The starting design was a 90-residue minibinder that laid four strands and their connecting loops against a bacterial AraC-type arabinose-binding/dimerisation domain-containing protein, at a site made mostly of loops. All structures and changes in binding described here were computed, not measured.

Target sequence: MKITRIFNQLDGKSEFAELDIALKDGGPIGFLSERFPAGEMIFRETPSDYDFKWHPAPQRQLLFIIKGRCEFMVSSGETRQFGAGDVLLLEDIEGEGHCSKALFNEVRHSIFVTLPDRVVLG

Starting binder sequence: MSFIEELAEELRELAEDYLKENGLDQLYMEYSSVSLVLQISGYSEELASKIRSIFNKHAKKHGAKAKLEVKKLKPGDGNFMVRAKVEVLN

Modelled complex:
Amino acid sequence: MKITRIFNQLDGKSEFAELDIALKDGGPIGFLSERFPAGEMIFRETPSDYDFKWHPAPQRQLLFIIKGRCEFMVSSGETRQFGAGDVLLLEDIEGEGHCSKALFNEVRHSIFVTLPDRVVLG
Amino acid sequence: MSFIEELAEELRELAEDYLKENGLDQLYMEYSSVSLVLQISGYSEELASKIRSIFNKHAKKHGAKAKLEVKKLKPGDGNFMVRAKVEVLN
């Protein structure tokens, strides 16, 4: 199961990566990952005019987008768009960080789940 | 109000005043009954000292066992930010 990751390189520049969450056969219930400890869950409504310039993620966290579209930009100037059904792992907690903005003047609904420092998803 | 709620209220006031005084506008704050994260544009030792002072005042007032980390950040536009993180301990 593939999700997008944003992280800091050793020089502090941010970059996109693909993270593959390993899934194992769980029989009739389908394919499951291992259990991961999680921190706190935050439900968020983001304004349709949201536009935050360069900032690091406040902590290691998963972002689950439920509704609305957004764009993230990393240090290279590469941009990617995300919307409903997308999952991001934000790990650029230092360095240059990223920019993020709402697209199409849409209000966004999302869930953040914070990750304990020692937790590794993939 | 709880320790974290009172702390968050005063830290927001400090942050909003600082941002207005310095012509800055990025404010991010989240908190629960046991944790708080504040991340705002700008940095000064005076701001960091005020954050610590506000934390210590509320921790003492409520008899709370908690820790505070204050960090200076330099994101991609080269301008500094400050991050304050609070965690209640058992």

On the binder's first strand, Gln26 rested against target Phe52 and Tyr28 against target Pro58, while Glu30 touched target Ile42 and hydrogen-bonded to target Gln59. Binder Ser32 and Ser35 both hydrogen-bonded to target Glu40, and binder Gln39 to the backbone of target Pro56. On the third strand, binder Lys71 formed a salt bridge with target Glu94, and binder Leu73 covered target Pro56.

In the binder loop that followed, Pro75 and Asp77 lay against target Trp54, and Gly76 made a backbone-to-backbone hydrogen bond with target Glu96. From the binder's fourth strand, Met81 met target His55, and Arg83 hydrogen-bonded to the backbone of target Ala57, Pro58 and Ile93.

The first design carried Tyr28Leu, and predicted binding improved relative to the start. Leucine sat against target Pro58, as tyrosine had. A compact aliphatic side chain may have suited the nonpolar proline ring, although the unchanged contacts did not explain the gain. This design became the reference, the best so far and the basis for further substitutions.

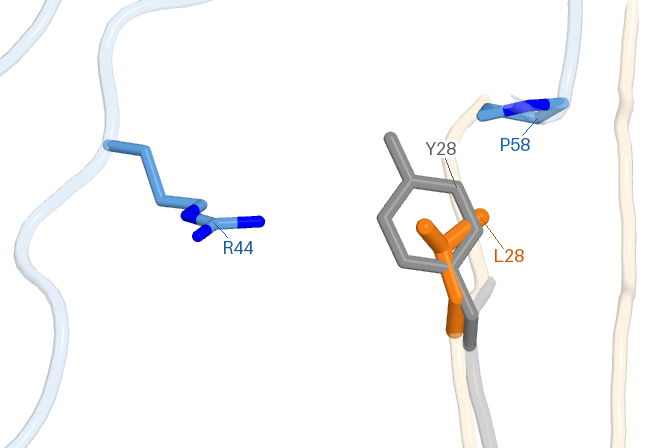
Binder Tyr28Leu beside target Arg44 and Pro58, with the old side chain gray, the new one orange and target residues blue. Throughout, dashed lines are the polar contacts of just the one model drawn; the description keeps to bonds found in a majority of the models.

The binder was next changed by Gln26Met/Pro75Leu, and the predicted result was impaired binding. Binder Met26 reached target Lys53 and His55 as well as Phe52, and binder Leu75 still met target Trp54. However, binder Gln39 shifted its packing from target Pro56 to Pro58, and binder Arg83 stopped leaning on that proline. The rearrangement may have outweighed the added contacts, and neither substitution was kept.

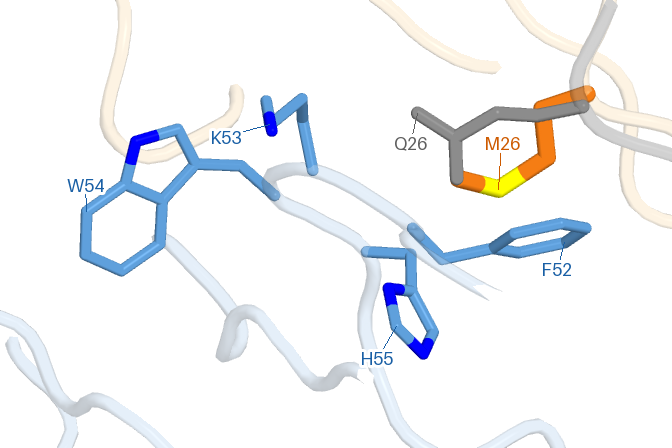
Binder Gln26Met with target Phe52, Lys53, Trp54 and His55.

When we introduced Leu73Tyr/Lys74Gln, we saw much looser modelled binding. Binder Tyr73 retained target Pro56 and added Glu94, while binder position 74 only grazed the target before and after. A bulky ring beside the salt bridge, or the loss of a positive charge near two target glutamates, could have been responsible, but the pair did not separate these possibilities.

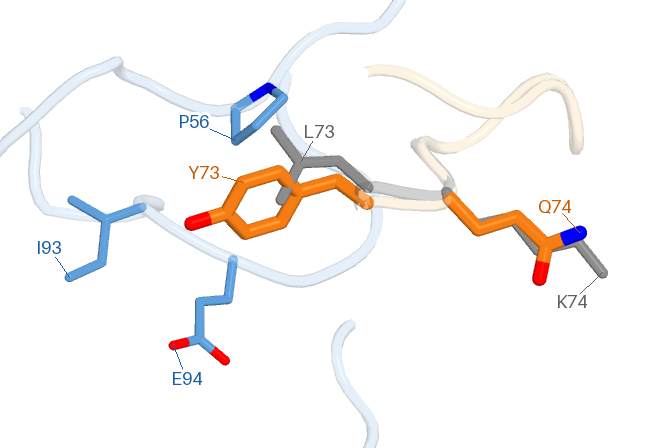
Binder Leu73Tyr/Lys74Gln with target Pro56, Ile93 and Glu94.

For Met81Asp/Arg83Met, predicted binding was greatly weakened relative to the reference. The binder could no longer be placed reliably, so its new contacts were unknown. Methionine cannot supply arginine's hydrogen bonds to the target backbone, and aspartate put a charge where a nonpolar chain had met target His55. Either could have undermined the fourth strand's hold.

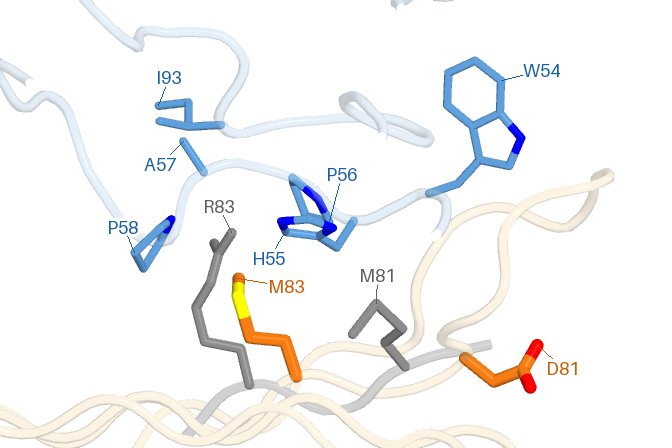
Binder Met81Asp/Arg83Met with target His55, Ala57, Pro58 and Ile93.

Changing the binder by Ser35His/Pro75Gly impaired computed binding. Binder His35 only brushed target Glu40, to which serine had hydrogen-bonded, and binder Gly75 scarcely reached target Trp54. The backbone bond from binder Gly76 to target Glu96 disappeared, as did part of binder Arg83's hold. A new bond from binder Lys85 to the backbone of target Pro58 apparently did not compensate.

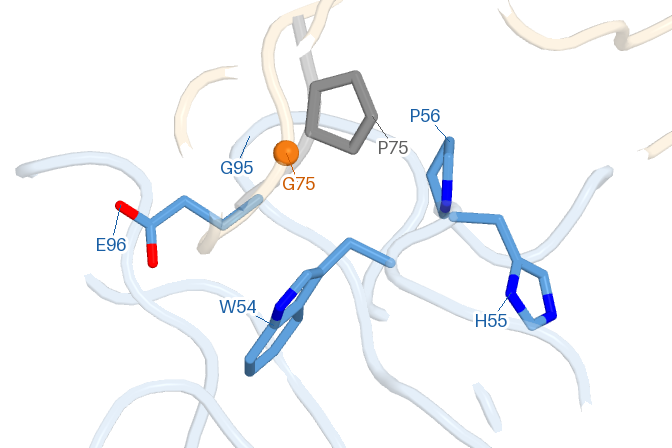
Binder Pro75Gly with target Trp54, Gly95 and Glu96.

With Gly76Lys introduced, predicted binding held about steady. The lysine preserved the backbone bond to target Glu96, lay along target Trp54 and Glu96, and hydrogen-bonded to the backbone of target Ser75. The cost of ordering a long, flexible side chain may have offset these additions. The reference still carried only Tyr28Leu.

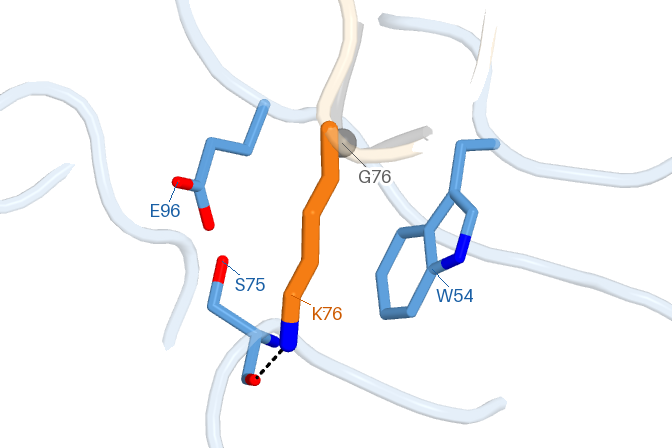
Binder Gly76Lys with target Trp54, Ser75 and Glu96.

The Pro75Tyr design was predicted to bind far more weakly than the reference. Tyrosine still touched target Trp54, but its neighbours let go: binder Leu73 lost target Pro56, binder Gly76 lost its bond to target Glu96, and binder Asp77 lost target Trp54. This suggested that proline, whose ring restricts the backbone, had been positioning the whole loop.

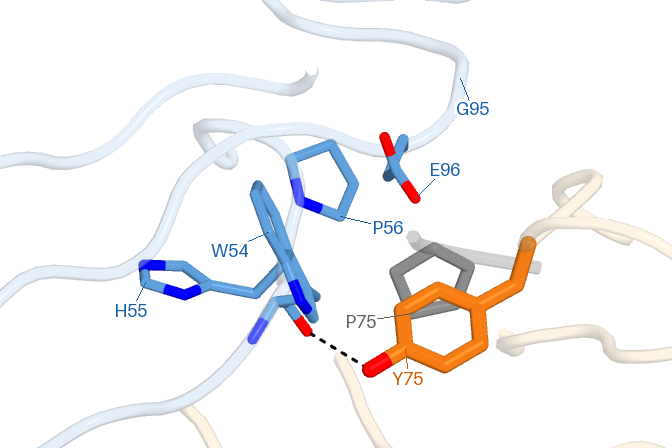
Binder Pro75Tyr with target Trp54, Pro56 and Glu96.

The binder was then altered by Asp77Ile/Arg83Ile, and a severe predicted impairment followed. No dependable model of the complex emerged. Binder Asp77 had rested on target Trp54, and binder Arg83 had bonded to the backbone of target Ala57 and Ile93. An isoleucine side chain cannot make such bonds, a plausible cause, though the loop substitution may also have contributed.

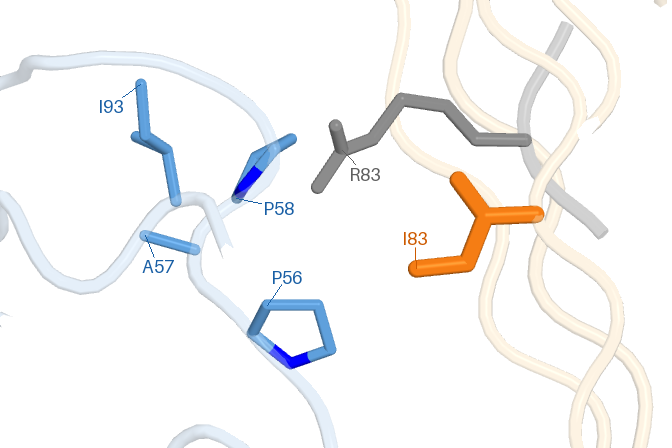
Binder Arg83Ile with target Pro56, Ala57, Pro58 and Ile93.

On introducing Pro75Ile, we saw looser computed binding. Isoleucine settled against target Glu96 instead of Trp54, and binder Leu73, Gly76 and Asp77 lost the same contacts as with tyrosine. Hydrophobic character alone therefore seemed unable to replace proline's shape.

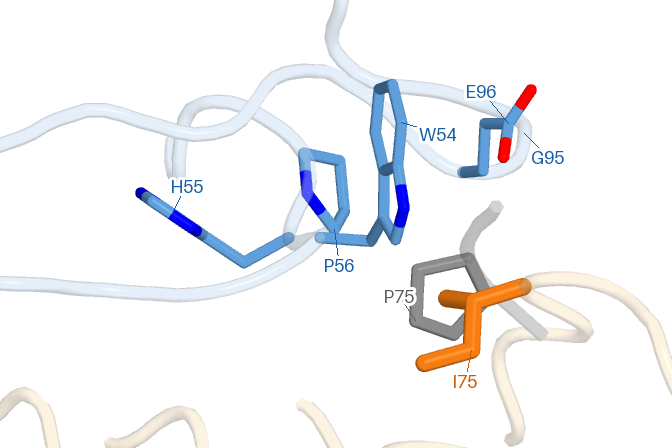
Binder Pro75Ile with target Trp54, Pro56 and Glu96.

With Glu30Asp/Gln39Arg, predicted binding fell far below that of the reference, and the binder's placement became uncertain. Aspartate is one carbon shorter than the glutamate that had reached target Ile42 and Gln59. Arginine brought extra length and charge where glutamine had bonded to the backbone of target Pro56. Either might have spoiled the fit.

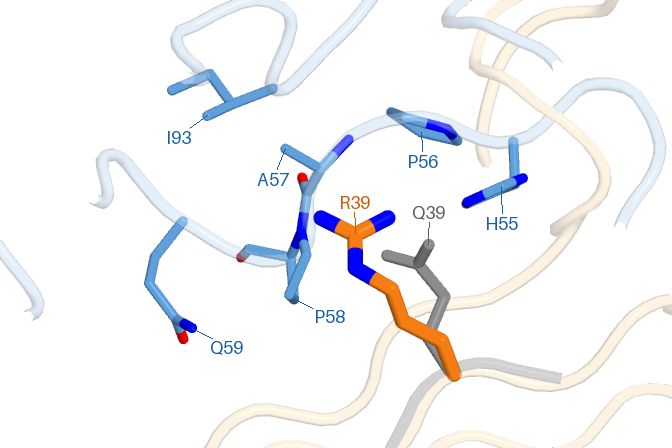
Binder Gln39Arg, laid onto the earlier design's pose, with target Pro56, Ala57, Pro58 and Gln59.

The binder was changed by Pro75Gly alone, and modelled binding suffered a large impairment. Lacking a side chain, glycine made only glancing contact with target Trp54 and Glu96. Binder Gly76 again lost its backbone bond, and binder Arg83 no longer rested on target Pro58. Added flexibility probably unsettled the loop. The penalty had been milder alongside Ser35His, hinting that the histidine had not caused that earlier loss.

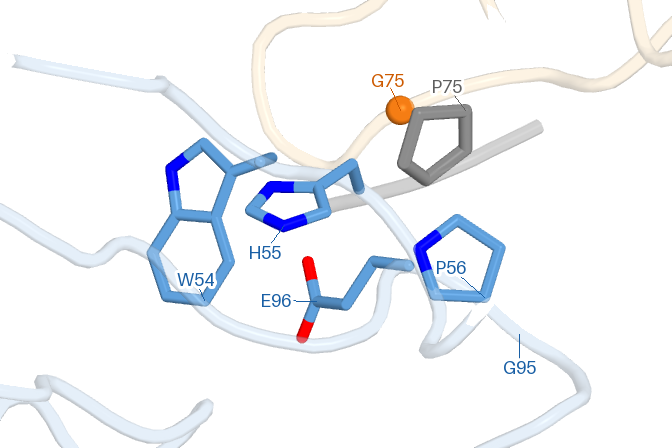
Binder Pro75Gly with target Trp54, His55, Pro56, Gly95 and Glu96.

When Arg83Lys went in, the prediction was much looser binding. Lysine kept the positive charge, touched target Pro58 and bonded to its backbone, but did not reproduce the bonds to target Ala57 and Ile93. Binder Gln26 also moved from target Phe52 to Lys53. Arginine's broad guanidinium group can donate hydrogen bonds in several directions, and bridging two target loops seemed to matter more than charge alone.

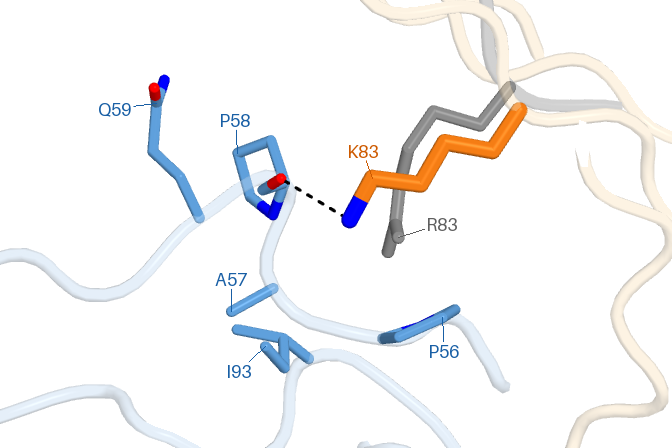
Binder Arg83Lys with target Ala57, Pro58 and Ile93.

For Gln26Phe/Gln39Phe, computed binding was sharply weakened relative to the reference. Both rings found partners, binder Phe26 on target Phe52 and His55, and binder Phe39 on target Pro56 and Pro58. Yet hydrogen bonds vanished between binder position 39 and target Pro56, binder Glu30 and target Gln59, and binder Arg83 and target Ala57. Nonpolar contact appeared to be a poor exchange for satisfying these polar groups.

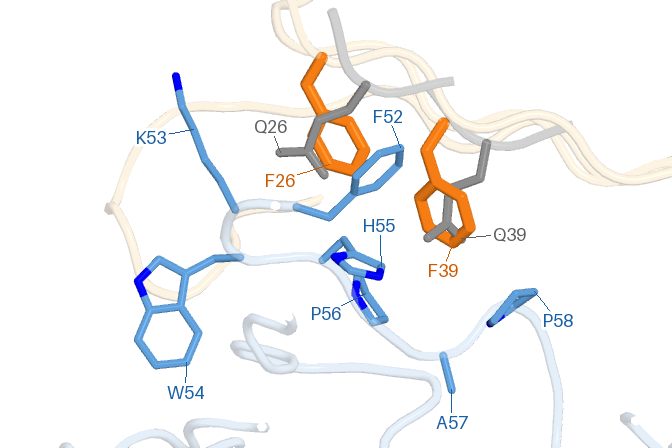
Binder Gln26Phe/Gln39Phe with target Phe52, His55, Pro56 and Pro58.

Altering the first strand by Leu27Met/Glu30Lys brought a large predicted impairment, with no trustworthy bound arrangement. Binder Leu27 had only skimmed target Phe52, whereas binder Glu30 had engaged target Ile42 and Gln59. The charge reversal was thus a natural suspect, but it was not tested alone.

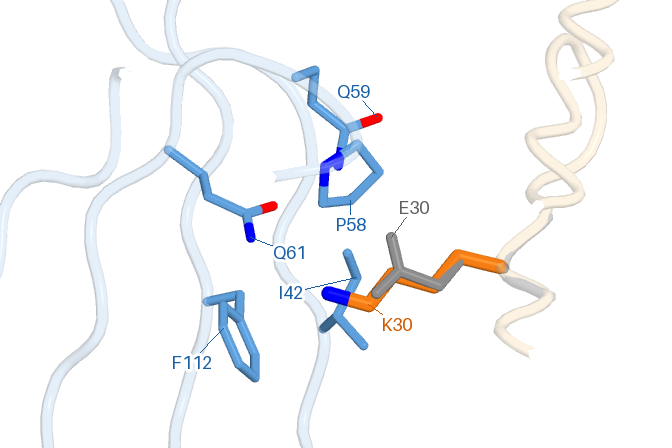
Binder Glu30Lys, laid onto the earlier design's pose, with target Ile42, Gln59 and Gln61.

When we introduced Glu30Ser/Ser32Pro, we saw far looser predicted binding. The complex was again too uncertain for contacts to be read. Serine at binder position 30 may have been too small to cover target Ile42, while proline at binder position 32 removed a hydroxyl suited to target Glu40 and could have distorted the loop.

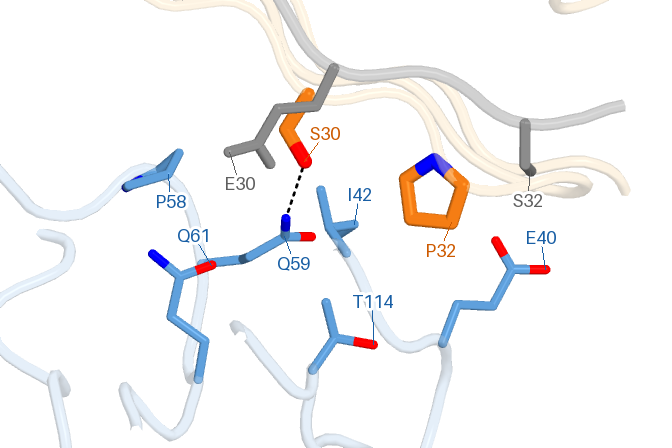
Binder Glu30Ser/Ser32Pro with target Glu40, Ile42 and Gln59.

The Ser35His/Gly76Lys design improved on the reference in predicted binding. On the second strand, binder His35 kept serine's hydrogen bond to target Glu40 and also pressed against that residue. Binder Lys76 again added contacts with target Trp54, Ser75 and Glu96 while preserving the backbone bond. Since Gly76Lys alone had been about neutral, the gain probably came from the histidine or from the combination. Both joined Tyr28Leu in the new reference.

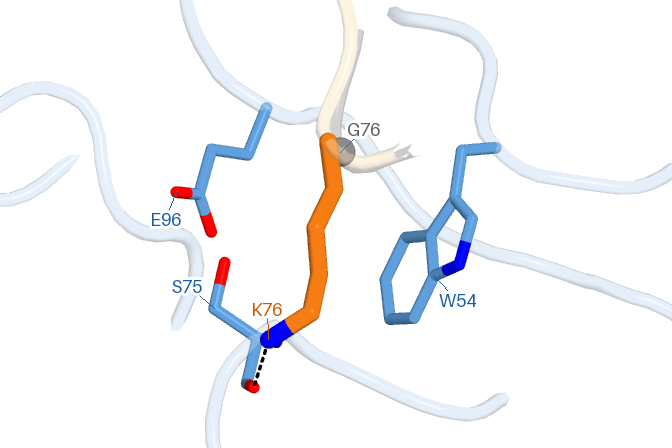
Binder Gly76Lys beside target Trp54, Ser75 and Glu96.

That binder was changed by Leu28Tyr/Glu30Thr, and what followed was a predicted enhancement. Binder Thr30 stayed against target Ile42 but gave up the hydrogen bond to target Gln59. The restored binder Tyr28 took over that bond while still covering target Pro58. Tyrosine had fared worse than leucine beside glutamate, so the shorter, uncharged threonine may have given its hydroxyl access to the target glutamine. Both substitutions were kept.

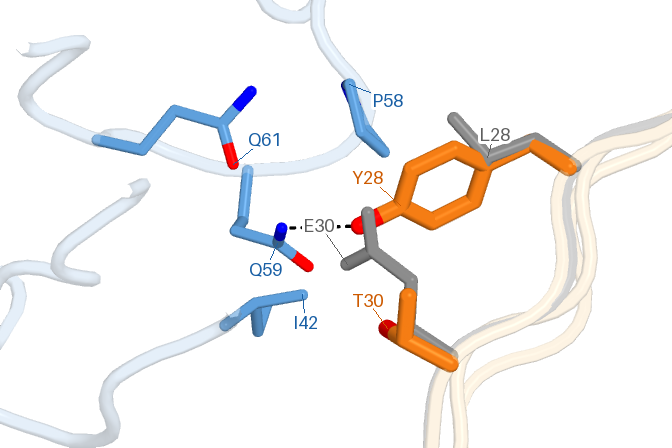
Binder Leu28Tyr/Glu30Thr with target Ile42, Pro58, Gln59 and Gln61.

This last design was the best overall, with a confidently modelled interface and far better predicted binding than the start. Because binder position 28 had returned to tyrosine, its net substitutions were Glu30Thr/Ser35His/Gly76Lys.

Final binder sequence: MSFIEELAEELRELAEDYLKENGLDQLYMTYSSVHLVLQISGYSEELASKIRSIFNKHAKKHGAKAKLEVKKLKPKDGNFMVRAKVEVLN

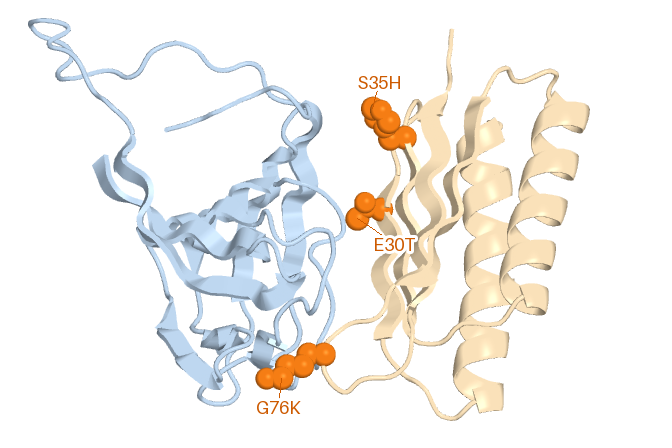
The whole final complex, with the target pale blue, the binder pale orange and the side chains that differ from the start as orange spheres.

Taken together, the predictions favored a binder that hydrogen-bonded to the backbone of the target's loops. The clearest requirements were arginine at binder position 83, bridging target Ala57 and Ile93, and proline at binder position 75, resting on target Trp54 and apparently aligning the next residue with target Glu96. Binder Gln26, Ser32, Gln39, Leu73, Asp77 and Met81 also seemed worth keeping, though each was changed only as part of a pair, and the salt bridge from binder Lys71 went untested.

The predicted gains favored histidine at binder position 35 against target Glu40, together with lysine at binder position 76. They also favored a pair at binder positions 28 and 30 that covered target Pro58 and Ile42 while offering target Gln59 a hydrogen bond, best achieved by tyrosine and threonine. They argued against replacing the loop proline, treating lysine as equivalent to arginine, or adding nonpolar bulk at the expense of hydrogen bonds to the target backbone.